# Mutating a helical minibinder against GreA

The target was GreA, a bacterial transcription elongation factor, here from Katanobacteria. The site combined helical residues, a few strands and a long loop.

Target sequence: MFYFLEEDLKDLESRITKLRSELEITAKSIGQNGGGEGAWHDNFAFEEAHRQYALNAKRVSNLQEIREHAQLFDPDTDIGIVQLGKSVTIVEEGSGETQTFQIGSYMIVSNSRDAVSYAAPLAQLISGATIGEVREGVIGGSLKRYKVVKIE

Starting binder, 65 residues: NEEELEKLRRKLRGEASDFIFQILIRAKKSGLSKKKRKKIRKIVKKIYWAMMDIIDELIEELEEQ

The predicted pose of the binder on its target:
Amino acid sequence: MFYFLEEDLKDLESRITKLRSELEITAKSIGQNGGGEGAWHDNFAFEEAHRQYALNAKRVSNLQEIREHAQLFDPDTDIGIVQLGKSVTIVEEGSGETQTFQIGSYMIVSNSRDAVSYAAPLAQLISGATIGEVREGVIGGSLKRYKVVKIE
Amino acid sequence: NEEELEKLRRKLRGEASDFIFQILIRAKKSGLSKKKRKKIRKIVKKIYWAMMDIIDELIEELEEQ
Repeated sequence: MFYFLEEDLKDLESRITKLRSELEITAKSIGQNGGGEGAWHDNFAFEEAHRQYALNAKRVSNLQEIREHAQLFDPDTDIGIVQLGKSVTIVEEGSGETQTFQIGSYMIVSNSRDAVSYAAPLAQLISGATIGEVREGVIGGSLKRYKVVKIE
Repeated sequence: NEEELEKLRRKLRGEASDFIFQILIRAKKSGLSKKKRKKIRKIVKKIYWAMMDIIDELIEELEEQ
């Protein structure tokens, strides 16, 4: 089961549609190259087109599997915990550095916001936390301590 | 074994999301214009999808025996 916010699910569907369109272009290219002048050249182009089609078909299949097991998630705005759909501000203890981001869908494609997948190590570390909680774990190869200071 | 590979796939996809987020944070701190930041986000989106494709390819290769 893969959880998605509505906008990210729409973006996933758009990417699947785009990749399917590219498959149609590749399939047309294979059909147009079916007549041979210069046999070894036509044969190489034909084999390359089939290889590209197989790669793109696999990419579509992998994304379709995610889409088939995708479920819309409606966050409860009244519950003050870190969860999918919430915007969170954390402070790294020691450095004092702050970060603000949304806990996003399984896959995030949006260019309009700072988001981290709920499956990402950073999001997993602070999942379920309330304001004031400190979470400690290895992020990017380094031990980190984060205090949750805001949840929206 | 197949269950472990799917756990690895999910873990790698999650780590890719963290990596992409760190790039965006560093770009924000560089004091770039709004126009430049938009362009960088588009480039980062391309990186993200390339990582997803490569992760899938890796897992599929590991499934072959």

All structures and binding outcomes here were computed, not measured. Each mutant was made from the best design so far and compared with it. Mutations always refer to the binder.

## The long loop and its neighbours

The Arg41→Ile/Tyr48→His mutant was expected to bind far less tightly than the starting design. Arg41 had formed a salt bridge with target Asp114 and hydrogen-bonded to the backbone of target Arg113, while Tyr48 had packed and hydrogen-bonded at target Ile108. Isoleucine cannot supply those polar contacts, and histidine has less reach than tyrosine. No reliable pose emerged, and either change could have been responsible.

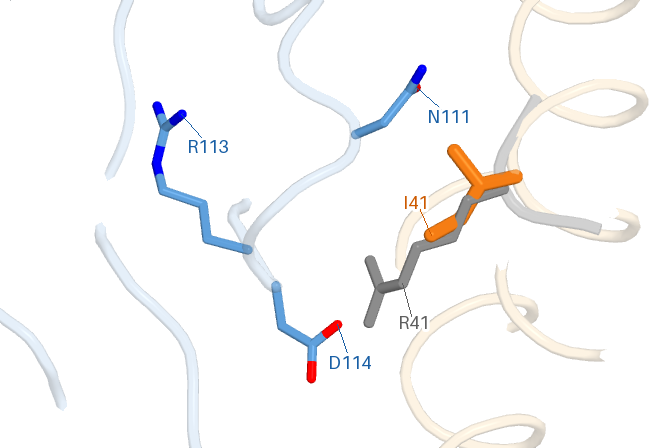
Arg41→Ile overlaid on the starting pose near target Asn111, Arg113 and Asp114, with the old side chain gray, the new one orange and target residues blue. Only one of the repeated predictions is pictured each time, with dashes for its possible hydrogen bonds; a bond that most other predictions lack is treated as absent in the text.

Lys28→Thr was predicted to be roughly binding-neutral and was not kept. Lys28's salt bridge to target Asp114 disappeared, and threonine found no lasting partner. Binder Arg41 also served that aspartate, which may have made the lysine dispensable.

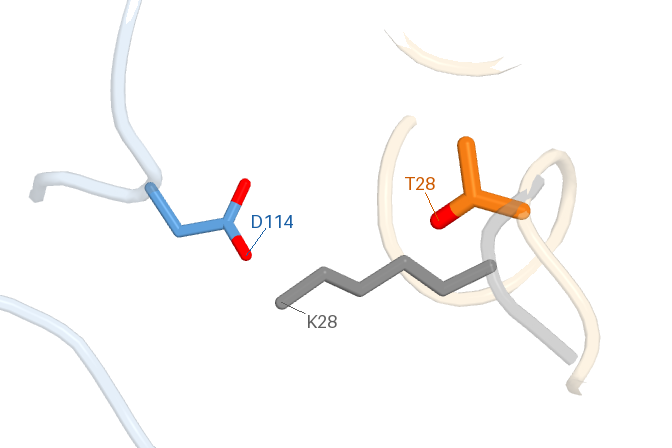
Lys28→Thr beside target Asp114.

Ser17→Ile/Lys29→Asn was modelled as strongly affinity-lowering. Ser17 had hydrogen-bonded to the backbone of target Ser117, and Lys29 had paired with target Glu97. The replacements removed a hydroxyl and a charge from helix 1, plausibly costing both interactions, but no dependable pose was available to check.

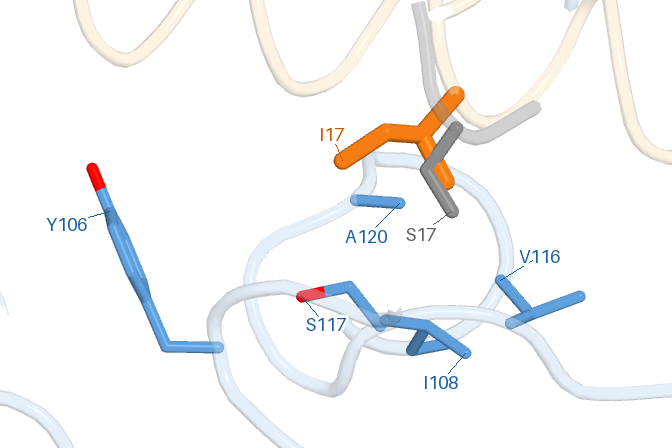
Ser17→Ile among target Tyr106, Ile108, Val116, Ser117 and Ala120.

The Tyr48→Leu/Glu60→Gln mutant was expected to bind less tightly. Leucine only grazed the target's Met107–Val109 stretch, losing tyrosine's backbone hydrogen bond. Further along helix 2, neutral glutamine gave up the salt bridge to target Lys58 and the hydrogen bond to target Asn62. Either loss could have mattered.

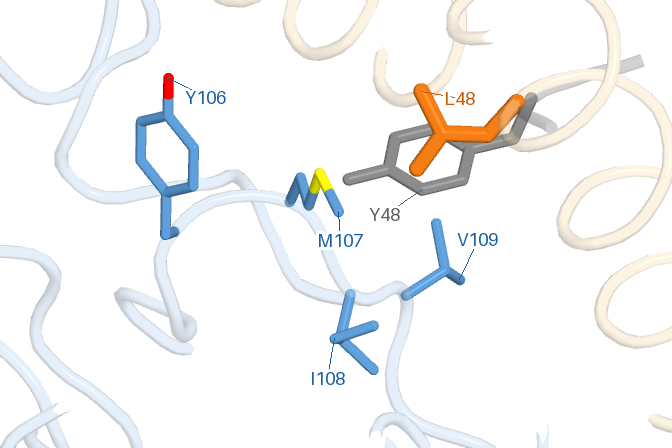
Tyr48→Leu beside target Tyr106, Met107, Ile108 and Val109.

Arg13→Leu/Gln22→Tyr was predicted to hinder binding. Leu13 packed against target Tyr106 and Met107 but could not reproduce arginine's hydrogen bond to Tyr106. Gln22 had only brushed target Gln99, and Tyr22 made no consistent contact. These modest changes left the cause unclear.

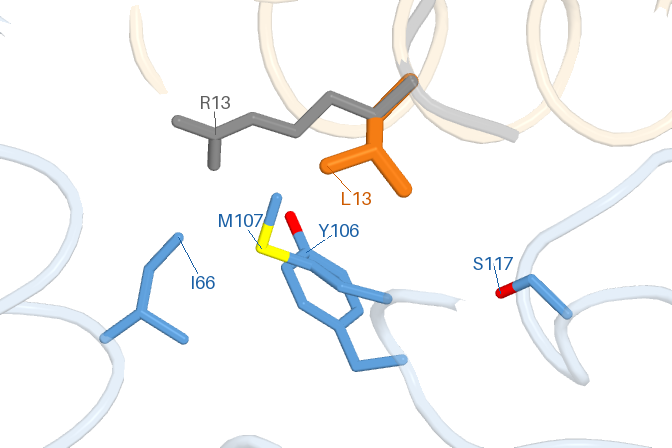
Arg13→Leu near target Ile66, Tyr106, Met107 and Ser117.

Lys45→Glu was modelled as affinity-enhancing and became the best design so far. Lys45 had rested against target Asn111, whereas glutamate only skimmed target residues 109–111. Binder Arg41, one helical turn away, gained a hydrogen bond to the Asn111 backbone. Replacing a nearby positive charge with a negative one may have helped position that arginine.

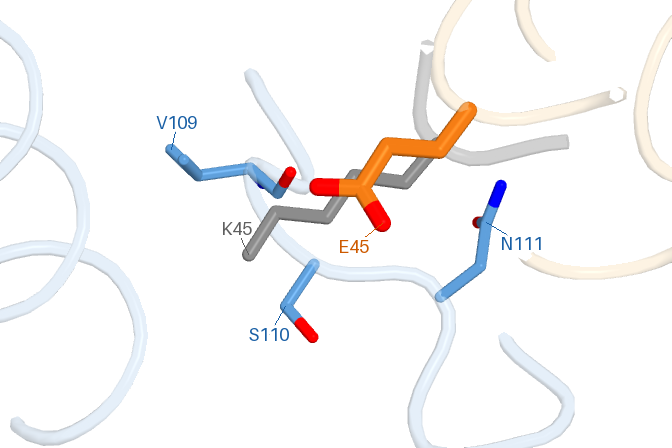
Lys45→Glu beside target Val109, Ser110 and Asn111.

## The hydrophobic patches and their rims

The Arg10→Asn/Trp49→Arg mutant was expected to bind far less tightly. Trp49 had packed against target Arg15, Leu63, Met107 and Val109 and hydrogen-bonded to the Val109 backbone. Arginine retained only the Arg15 contact, bringing like charges together, which probably did much of the damage. Asn10 also lost contact with target Phe2, though it hydrogen-bonded to target Tyr106.

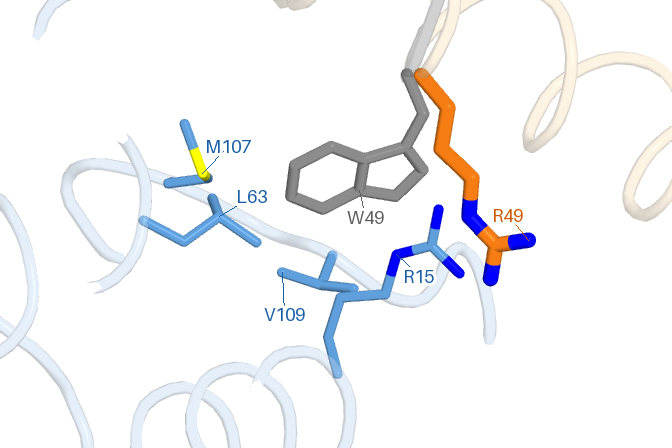
Trp49→Arg among target Arg15, Leu63, Met107 and Val109.

Asp18→Leu/Leu24→Val was predicted to help binding, and both mutations were carried forward. Asp18 had hydrogen-bonded to the backbone of target Leu122, but held a charge against nonpolar target Ala120, Pro121 and Leu122. Leucine packed on the latter two, plausibly avoiding the cost of stripping water from a carboxylate. Meanwhile, the smaller Val24 drew back from target Asn111 and binder Arg41 settled against it, so either mutation may have contributed.

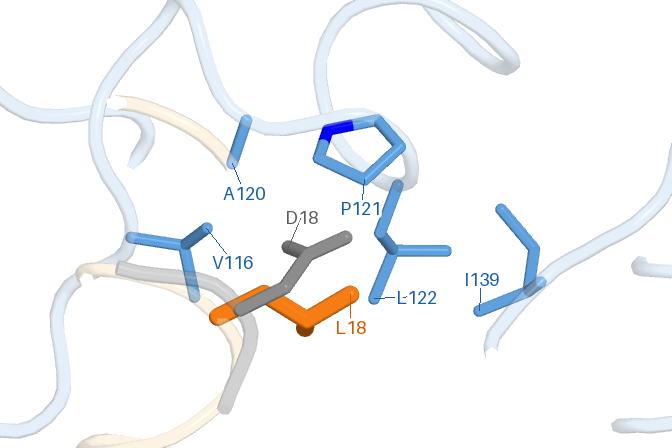
Asp18→Leu near target Val116, Ala120, Pro121, Leu122 and Ile139.

Arg9→Glu/Ile25→Gln came out as affinity-enhancing in the prediction and became the best design so far. Neither old residue had a persistent target contact in the parent. Gln25 hydrogen-bonded to target Asp114, while Glu9 merely brushed target Tyr106. Binder Arg41 and Glu45 gained hydrogen bonds at target Asn111, although binder Arg13 lost its bond to Tyr106. The richer polar network around the loop was a likely source of the gain.

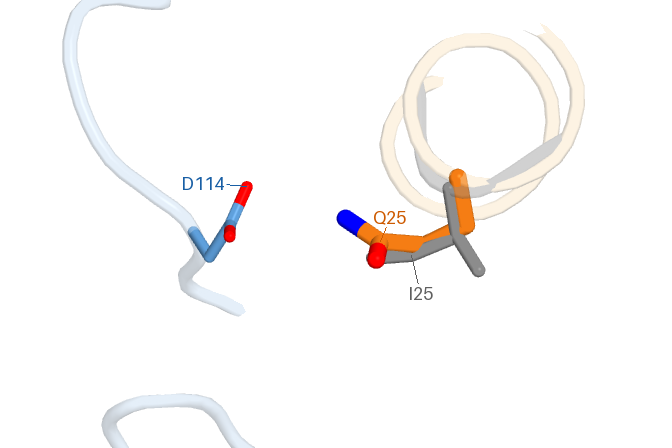
Ile25→Gln beside target Asp114.

The Arg10→Phe/Trp49→Glu mutant was expected to bind much more weakly. No credible pose was found. Arg10 had lain against target Phe2 and Tyr106, and Trp49 had covered the patch around target Leu63, Met107 and Val109. With both charges now faring badly at position 49, losing the large ring looked more important than repulsion alone, although position 10 changed both times.

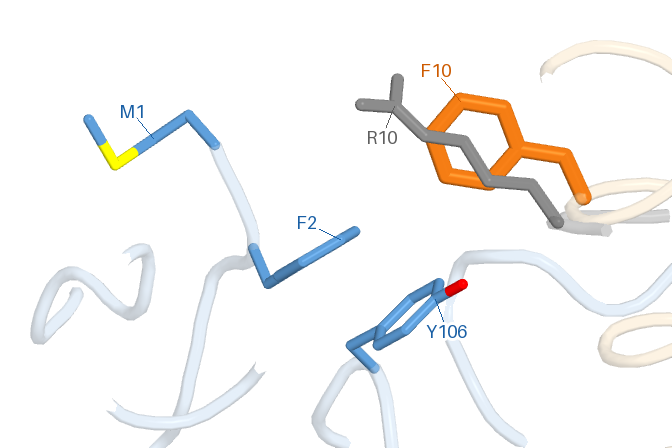
Arg10→Phe overlaid on the parent's pose near target Met1, Phe2 and Tyr106.

Arg10→Phe/Phe21→Tyr was predicted to hinder binding severely. The binder adopted a different pose. Position 10 left target Phe2 and Tyr106 for target Arg20, Leu23 and Val60, while position 21 left target Phe101, Asp114 and Val116 for target Glu47 and Arg51. An exposed phenylalanine may have favored another greasy surface, but this pair could not establish that.

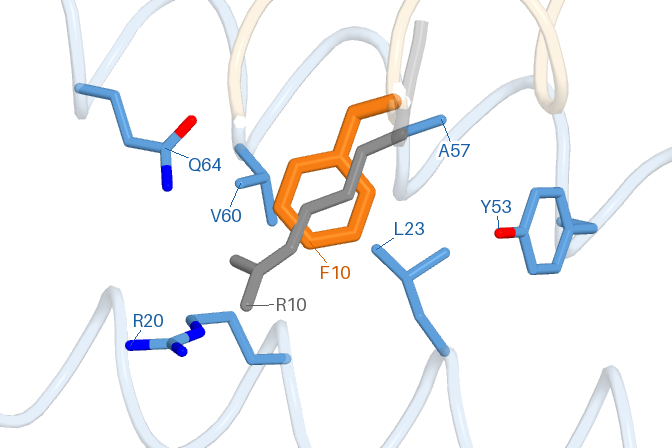
Arg10→Phe with target Arg20, Leu23, Tyr53, Ala57, Val60 and Gln64.

## The target's helical edge and strand face

Glu60→Asp was modelled as affinity-preserving and was not adopted. The shorter side chain stopped packing against target Lys58 but kept the salt bridge, suggesting that charge mattered more than length here.

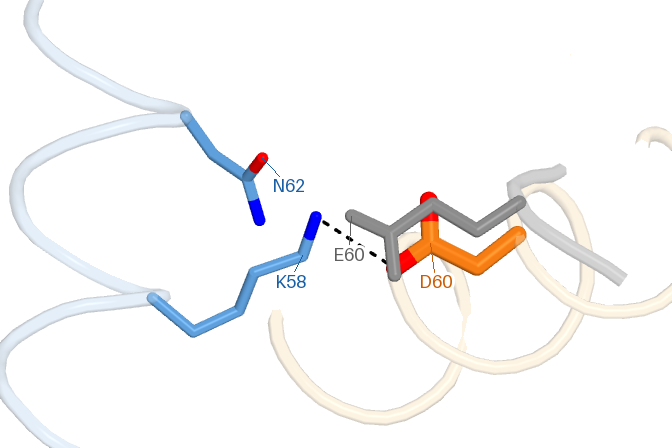
Glu60→Asp near target Lys58 and Asn62.

The Ile20→Ser/Phe21→Tyr mutant was expected to bind about as well as the best design so far, which stayed unchanged. Neither residue at position 20 engaged the target. Tyr21 kept the packing on target Phe101 and Val116 and added a hydrogen bond to target Gln99. Some binder contacts with target Asn111 and Met107 were lost, perhaps offsetting it.

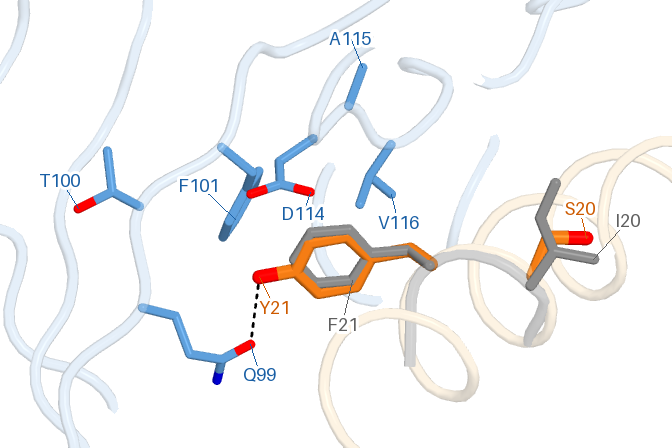
Phe21→Tyr, from Ile20→Ser/Phe21→Tyr, near target Gln99, Phe101, Asp114 and Val116.

Phe21→Tyr/Met52→Ile was predicted to be roughly binding-neutral and was also left behind. Tyr21 again packed on target Phe101 and Val116 and reached target Gln99, while Ile52 took over methionine's contact with target Met107. Tyrosine's tolerance in both mutants pointed toward Arg10→Phe, or the combination, as the cause of the earlier change in pose.

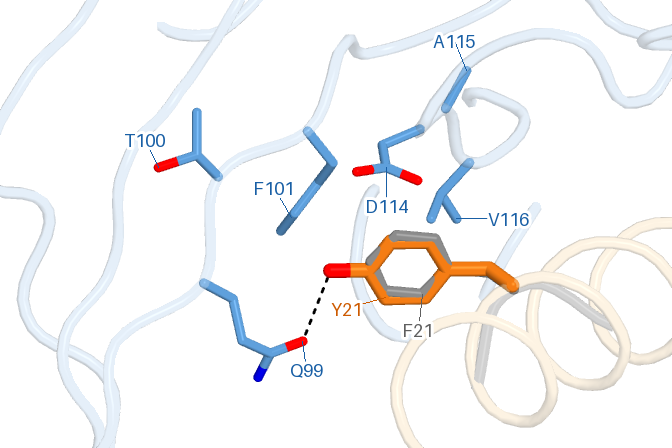
Phe21→Tyr near target Gln99, Thr100, Phe101 and Val116.

## Around target Tyr106 and Arg59

Arg10→Phe/Ala50→Pro was modelled as affinity-lowering. Phe10 stayed against target Tyr106 but exchanged target Phe2 for target Tyr118, Ala119 and Gln124. Position 50 had no stable target contact before or after, yet proline lacks the backbone NH a helix needs. It may have distorted helix 2, where neighbouring Trp49 lost its hydrogen bond to target Val109 and Arg41 loosened its hold on the loop.

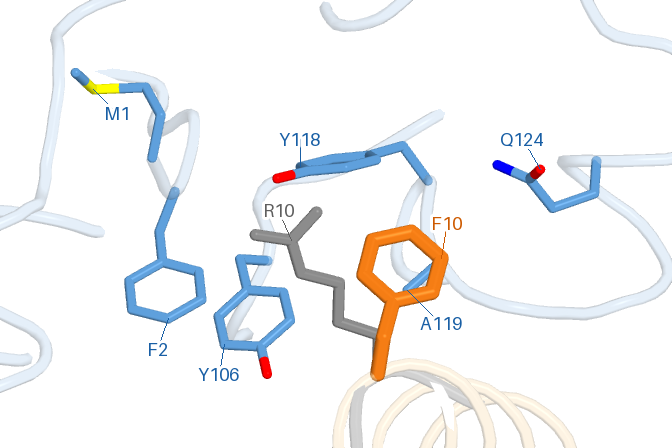
Arg10→Phe near target Phe2, Tyr106, Tyr118, Ala119 and Gln124.

The Arg13→Gly/Asp53→Asn mutant was expected to bind far less tightly. Glycine gave up arginine's packing on target Tyr106 and may have destabilized helix 1. Asparagine, similar in size to aspartate but uncharged, lost the salt bridge to target Arg59. Binder Arg41 also shed hydrogen bonds to the loop, and new contacts at the target's N-terminus apparently did not compensate.

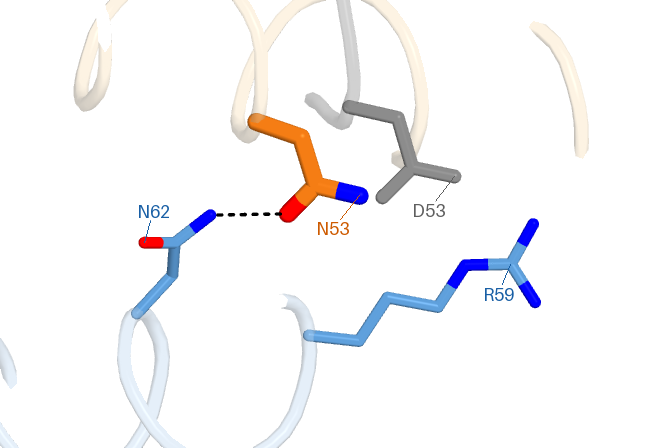
Asp53→Asn near target Arg59 and Asn62.

Glu9→Val/Val44→Ala was predicted to be binding-neutral and was not kept. Before and after, position 9 only grazed target Tyr106 and position 44 only grazed target Asn111. Tolerance of valine at position 9 suggested that Gln25 had contributed more than Glu9 to their shared gain.

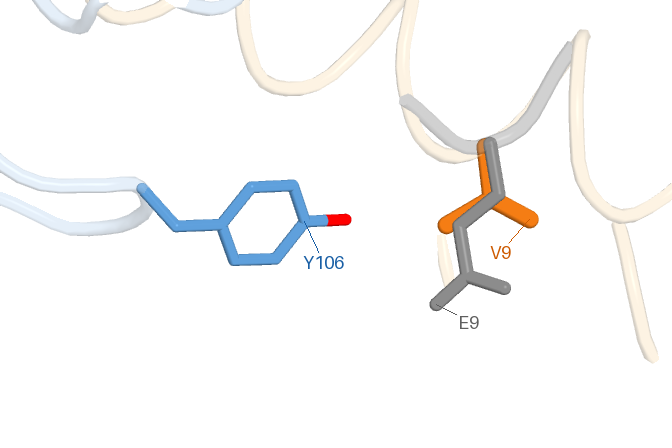
Glu9→Val beside target Tyr106.

## What this target wants

The best design overall carried Arg9→Glu/Asp18→Leu/Leu24→Val/Ile25→Gln/Lys45→Glu. It was predicted to bind far better than the start, with a confidently modelled interface.

Final binder: NEEELEKLERKLRGEASLFIFQIVQRAKKSGLSKKKRKKIRKIVEKIYWAMMDIIDELIEELEEQ

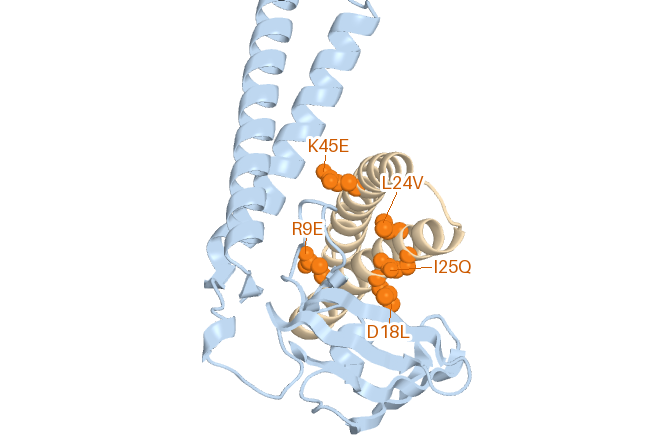
The final complex, with the target pale blue, the binder pale orange and side chains differing from the start as orange spheres.

The predictions favored nonpolar cover for the target's hydrophobic patches: binder Trp49 over Leu63, Met107 and Val109, Leu18 against Pro121 and Leu122, and Phe or Tyr at 21 against Phe101 and Val116. Met or Ile served at binder position 52.

The target's Asn111–Asp114 stretch favored polar partners, namely binder Arg41, Gln25 and Glu45. Target Arg59 and Lys58 suited acids at binder positions 53 and 60. The predictions also supported keeping binder Arg10 and Arg13 against target Tyr106, along with Ser17, Lys29 and Tyr48. Most of this evidence came from paired mutations, so individual contributions remained uncertain.

Binder positions 9, 20, 28 and 44 looked tolerant. The predictions argued against a charge at 49, phenylalanine at 10, neutralizing the acids on helix 2 that faced the target's basic residues, and placing proline or glycine within the helices.